# Side-chain recognition between a nanobody and a DUF4276 family protein

The target, a DUF4276 family protein from Hoylesella: MSVKRLIIICEGETEQEFCKALLMPELSKQNISVYCPRIKKSMGGIVKWDDLRNQILNHLRENAFVTLFIDYYGLTDKHHFPAWEEVLCKQDKQEIINRLCEGMECDINDRRFIPYIQLHEFESLLFHDIDSFDHVFSEKDFIDRDELTHILEQYPNPEEINNGRDTSPSHRLSKIINGYQKVIYGNVIAMEIGLDGIRKKCPLFNKWVERLLALS

The starting nanobody: AVQLQASGGGFVQPGGSLRLSCAASGFTSKYYSMGWFRQAPGKEREFVSSIFSILGYTNYADSVKGRFTISRDNSKNTVYLQMNSLRAEDTATYYCAKGPFPDDLEEPDYWGQGTQVTVSS

This is the structural model for those sequences.
Amino acid sequence: MSVKRLIIICEGETEQEFCKALLMPELSKQNISVYCPRIKKSMGGIVKWDDLRNQILNHLRENAFVTLFIDYYGLTDKHHFPAWEEVLCKQDKQEIINRLCEGMECDINDRRFIPYIQLHEFESLLFHDIDSFDHVFSEKDFIDRDELTHILEQYPNPEEINNGRDTSPSHRLSKIINGYQKVIYGNVIAMEIGLDGIRKKCPLFNKWVERLLALS
Amino acid sequence: AVQLQASGGGFVQPGGSLRLSCAASGFTSKYYSMGWFRQAPGKEREFVSSIFSILGYTNYADSVKGRFTISRDNSKNTVYLQMNSLRAEDTATYYCAKGPFPDDLEEPDYWGQGTQVTVSS
């Protein structure tokens, strides 16, 4: 069986480290070789669709499957993503993500492209259970452990955590954990939860991982 | 009990290289930092470099950035400090240290024995 090649275009260093630490080991077991470049021309976030599309097309010429690991949070009308106007009237966040992914898929028009947008932020995935946090942090490291418990009870599906700019998953973690650093702390928490744990609670993320594992 | 065994010090000319090793045992947590401090005669002990046990993230004092590289071998619980382009001001006793995550060796809880590094013509 030939080794399948997968390129995961990552929005930032946090996503790159997640891919290396959690995704690559499992994909490698399925004979899938993974490369995790960052978005070209990025100044720390998402870019216009035309620029991202060109990068996707260039990677497809490398005889590889191509997917994205980007956050919904930073997307605006200024980025000109396909189907953006259609999702403005939708309220169901999973439906919004699905439509944007369909739009990207239609625009690229290549079966080796697997669209993905992380609902809200990467940090959504980290709200799994209190034990994972207790294994990583001691009591002195918490600003507000009770708030973490309340969020976990309120959002059985962590992908839905977002009430606005000040209540984004990353902002919540910065108010819960003393000195929260998204790349290091986020990925240590993710590794403690484990890929299977994240997949069990995050349906959109799980569907994406299933499509990646099915490449073999 | 946690034990840290440092080695690799020696005498070297300016511009030369040395590699320090610190073997660790007795751990009860997989989340920790290890790294190096140094102390020259008449000076306070100062931070040199650190590495986390997971993800491999590293930090360096400004005075050693670009010349020193910290690394680890997870299978041996050993941390290495590759010291290149050594200068006379790098002369010091080098101490291996360990501390809990998420501290980046701000308050190490364990120290090894020092190993002497002497850089002289």

Residues were numbered sequentially along each chain, not by an antibody scheme. All structures and binding outcomes were computed predictions rather than measurements.

The target site had a hydrophobic centre, formed by helical residues V136, V183, I184, Y185, V188 and M191 and loop residue F137. Charged side chains, including K140, D141 and E192, bordered it. The nanobody met this surface with K30 and Y31 of CDR1, F52, I54, L55 and Y57 of CDR2, and F101, P102 and D103 of CDR3. Each mutant was compared with the parent sequence, meaning the best design up to that point.

## Y31I, L55Y and Y57H

This combination was a predicted loss for binding and was set aside. In the parent, Y31 had hydrogen-bonded to target E192, L55 had rested against target I184, N187 and M191, and Y57 had covered target V183 and I184 while hydrogen-bonding to E13. The mutant could not be placed reliably on the target, and no single substitution could be blamed.

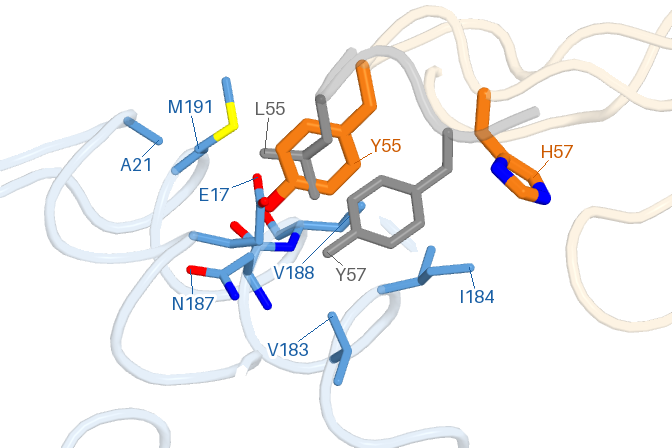
L55Y and Y57H are shown near target V183, I184, N187 and M191, with old side chains gray, new ones orange and target residues blue. Only one of the repeated predictions is pictured each time, with dashes for its possible hydrogen bonds; the text follows the consensus of the predictions, so the two can differ.

## L55E

With L55E, the parent sequence was predicted to remain the better binder. The glutamate's position was uncertain, but a carboxylate would probably be costly to desolvate where leucine had met the nonpolar I184 and M191 of the target.

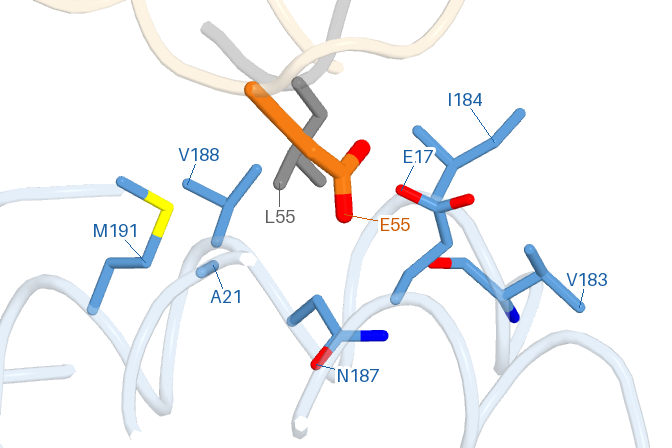
L55E is shown with target I184, N187, V188 and M191.

## Y31R

The complex bearing Y31R was modelled as looser than that of the parent, which was kept. Tyrosine had lain against target V136, V188 and E192, besides making its hydrogen bond. Arginine could in principle pair with E192, but no dependable arrangement emerged, and losing the ring may have outweighed any attraction.

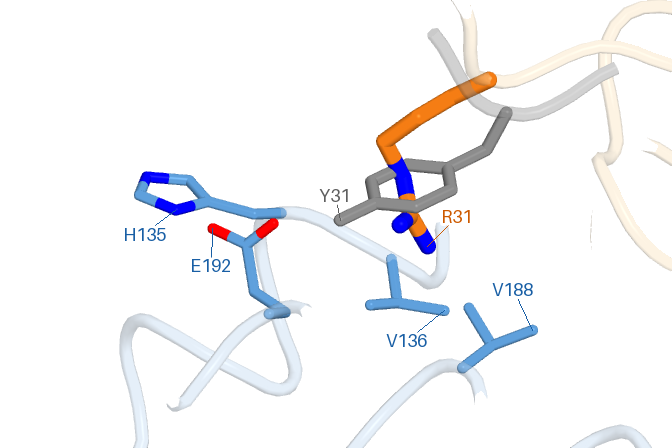
Y31R is laid onto the parent's pose beside target H135, V136, V188 and E192.

## F101M

Making F101M lowered predicted binding, so phenylalanine stayed. Its ring had sat at the hydrophobic centre, among target V136, F137, I184, Y185 and V188. The mutant's contacts were unresolved, though a narrow, flexible methionine plausibly filled that space less well.

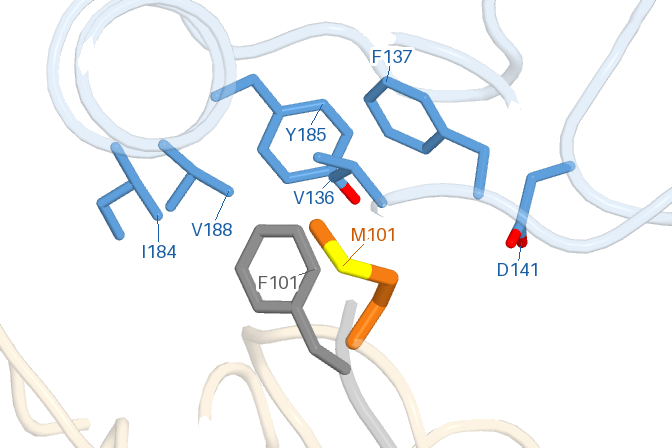
F101M is shown among target V136, F137, I184, Y185 and V188.

## F52I

F52I counted as a setback for predicted binding and was dropped. The CDR2 phenylalanine had leaned on target I184, whereas the mutant gave no trustworthy binding geometry. Since both side chains are hydrophobic, the difficulty may have been isoleucine's branching close to the backbone.

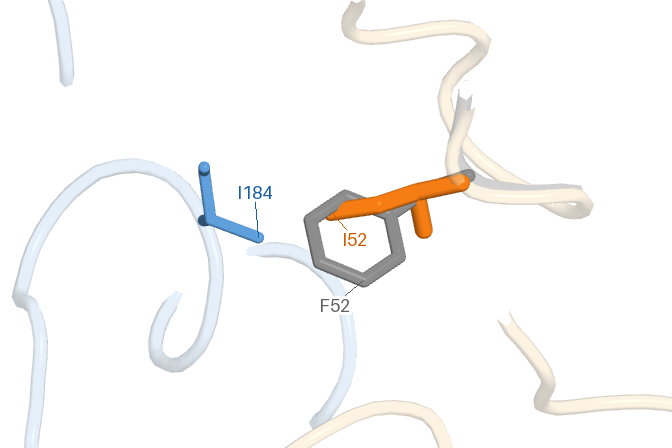
F52I is shown next to target I184.

## D103E

With D103E, the parent sequence was outperformed in predicted binding, and the mutant replaced it. Both acids formed a salt bridge with target K140 while lying near the like charge of target D141. Elsewhere, F52 gained contact with target V188, while L55 lost target I184 and P102 lost target F137. The extra methylene may have eased the ion pair's geometry, but the contacts did not clearly explain the gain.

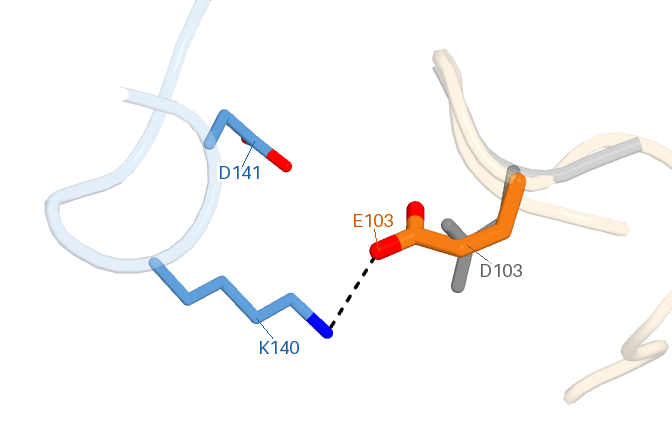
D103E is shown with target K140 and D141.

## I54W, Y57K and F101W

The complex carrying these substitutions was predicted to be far looser, and none was retained. I54 had touched target M191, Y57 had covered target V183 and I184, and F101 had occupied the centre of the site. Two bulky indoles might have crowded this surface while lysine brought charge to it, but the mutant had no reliable placement and the effects could not be separated.

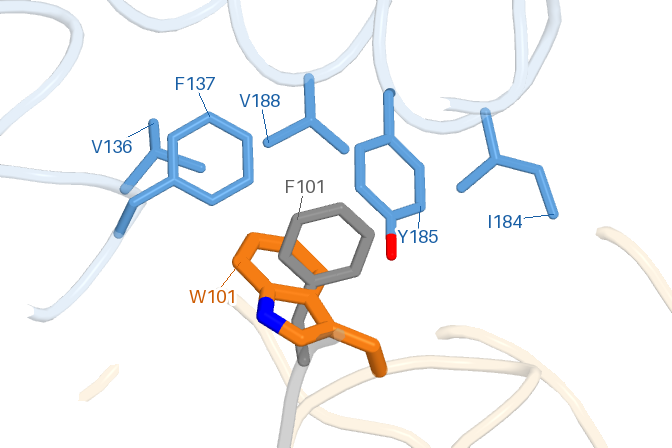
F101W is overlaid on the parent's pose among target V136, F137, I184, Y185 and V188.

## I54L, L55Y and F101Y

Introducing this set sharply reduced expected binding, and the parent stood. I54 had contacted target M191, L55 target N187, and F101 the central nonpolar cluster; where their replacements lay was unclear. A buried hydroxyl at 101 or altered shapes in CDR2 could each have contributed.

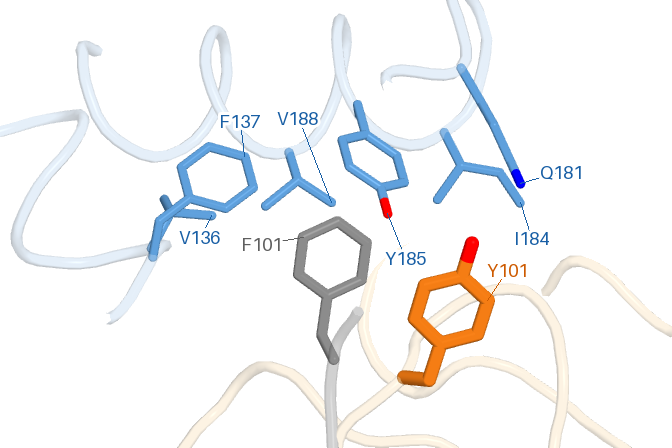
F101Y is superposed on the parent's pose near target V136, F137, Q181, I184 and Y185.

## F52L, Y57F and P100R

This trio was a large predicted win for binding and was carried forward with D103E. P100 in CDR3 had made no lasting contact, whereas R100 hydrogen-bonded to target S138 and formed a salt bridge with target D141, despite the nearby positive charge of K140.

In CDR2, F57 kept the tyrosine's contacts with target V183 and I184 and added E17. L52 only grazed target I184 and V188, against which phenylalanine had packed. Meanwhile, Y31 renewed its packing with target V136 and E192, and L55 reached target V188. The new polar bonds offered an attractive explanation, although this mutant alone could not apportion the credit.

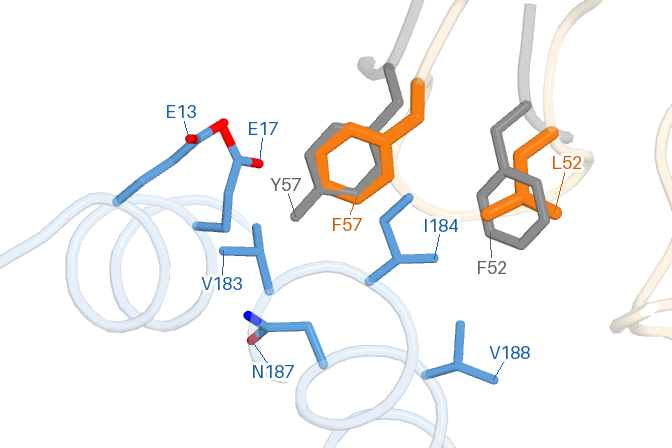
Y57F and F52L are shown with target E17, V183, I184 and V188.

## Y31I

Against Y31I alone, the new parent sequence remained the better predicted binder. Isoleucine still touched target V188 but gave up the packing with V136 and E192 and the hydrogen bond to E192. Together with Y31R, this suggested that the position suited a ring able to cover nonpolar surface and deliver a hydroxyl to the target's acid.

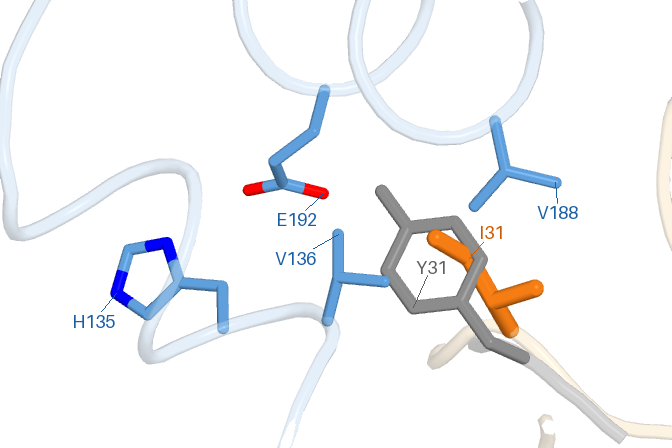
Y31I is shown beside target H135, V136, V188 and E192.

## R100K

The R100K complex was computed to be much looser, and arginine was retained. Lysine preserved the charge but held no consistent contact, losing the bonds to target S138 and D141. This isolated a contribution from arginine, whose longer reach and broad guanidinium group probably allowed it to engage both partners.

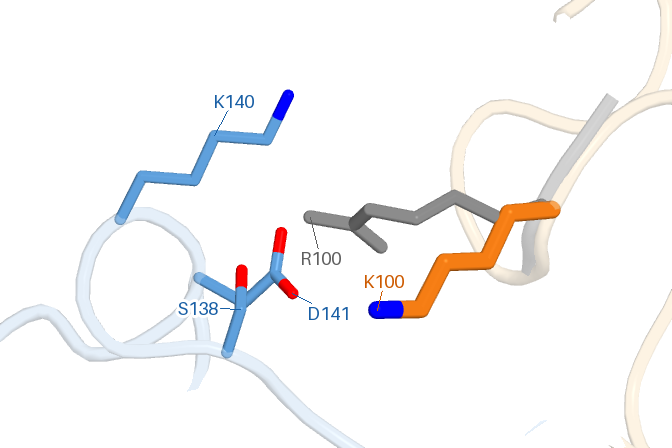
R100K is shown with target S138, K140 and D141.

## G99I

Making G99I raised predicted binding, and this mutant became the parent sequence. Neither residue steadily touched the target, so the effect was presumably indirect, perhaps a stiffening of CDR3 on replacing flexible glycine. R100 gained packing with target K140, and P102 recovered target F137 as F101 lost it. E103 gave up its salt bridge with target K140 but also moved clear of the like charge of D141.

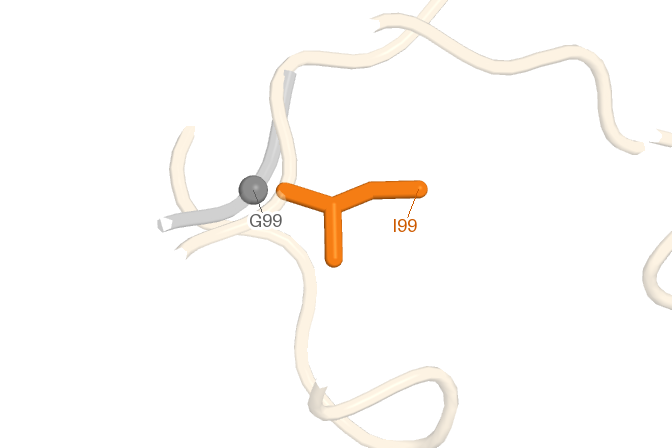
G99I is shown with no target residue close enough to be drawn.

## P102W

P102W was a heavy loss for predicted binding and was rejected. Proline had fitted against target F137, D141 and Y185, while the tryptophan mutant could not be positioned with confidence. The compact proline ring may have both matched the available space and restrained the loop.

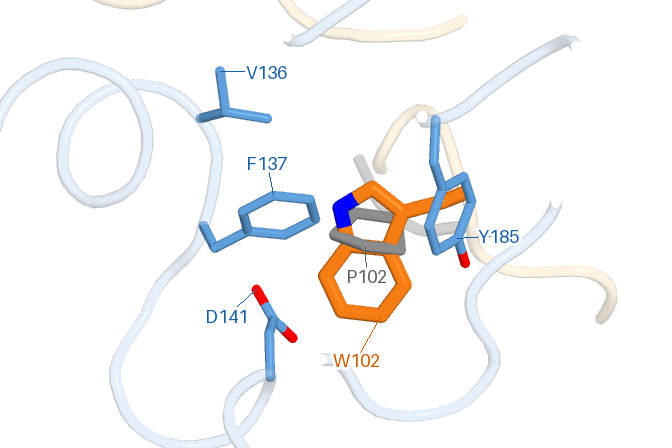
P102W is shown near target V136, F137, D141 and Y185.

## R100T

R100T left the parent sequence by far the better predicted binder. Arginine had bonded to target S138 and D141 and lain along K140. The mutant's geometry was uncertain, but a short, neutral threonine could not supply the salt bridge. As with lysine, the result pointed to a need for arginine's reach and bonding pattern.

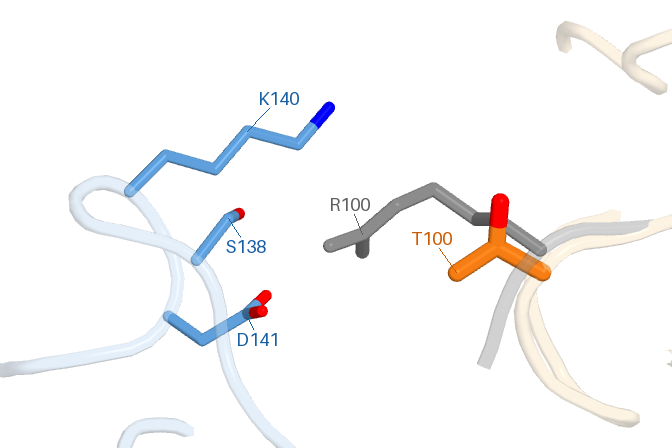
R100T is laid onto the parent's pose beside target S138, K140 and D141.

## K30D, L55G and F101L

The complex with these substitutions was expected to be far looser, and the set was discarded. K30 had formed a salt bridge with target E192, L55 had covered target N187, V188 and M191, and F101 had met target V136, I184, Y185 and V188. No dependable structure resulted. Charge reversal beside an acid and the loss of hydrophobic bulk were both plausible causes.

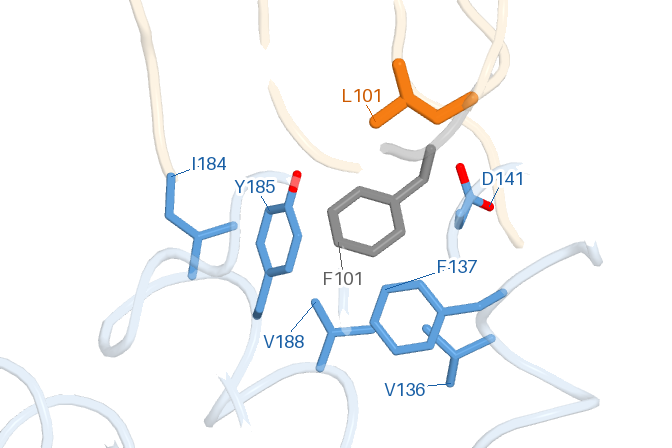
F101L is overlaid on the parent's pose among target V136, I184, Y185 and V188.

## D104W

Introducing D104W left predicted binding about the same, so the parent was kept. The CDR3 aspartate had only brushed target K140, and tryptophan found no regular partner. The position probably lay too far out for this change in size and charge to matter.

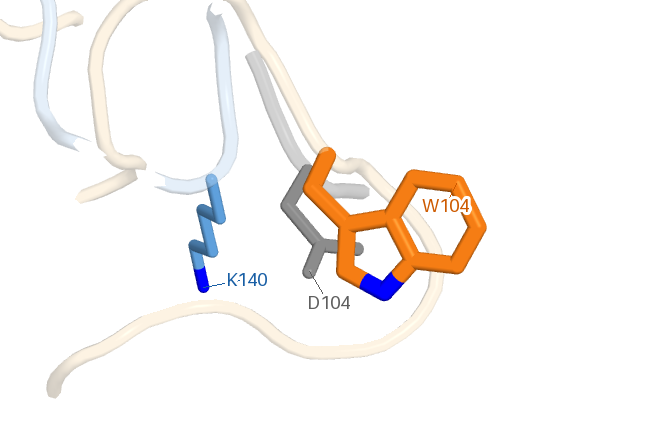
D104W is shown with target K140.

## The resulting design

The best design overall carried F52L, Y57F, G99I, P100R and D103E. It was predicted to bind far better than the starting nanobody, and its interface was modelled with confidence.

Its sequence: AVQLQASGGGFVQPGGSLRLSCAASGFTSKYYSMGWFRQAPGKEREFVSSILSILGFTNYADSVKGRFTISRDNSKNTVYLQMNSLRAEDTATYYCAKIRFPEDLEEPDYWGQGTQVTVSS

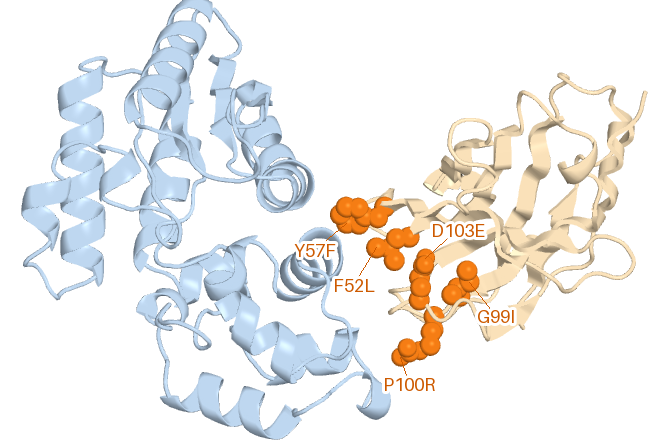
The whole final complex is shown with the target pale blue, the binder pale orange and side chains that differ from the start as orange spheres.

## What the target asked of a binder

The predictions favored closely fitted hydrophobic side chains over the target's nonpolar centre: phenylalanine at binder position 101, proline at 102, and I54, L55 and F57 from CDR2. At the border they favored specific polar partners, with tyrosine at 31 joining K30 at target E192, and arginine at 100 engaging target S138 and D141. Isoleucine at 99 and glutamate at 103 each helped when introduced, although neither held a steady target contact in the final complex.

The predictions argued against an acid at 55, isoleucine at 52, methionine at 101 and tryptophan at 102, and against both replacements tried for each of Y31 and R100. Other changes at 30, 54, 55, 57 and 101 fared poorly in combinations, which left their individual costs unknown. Matching charge or hydrophobicity alone appeared insufficient, and the favored side chains also had the shape and reach to meet their partners.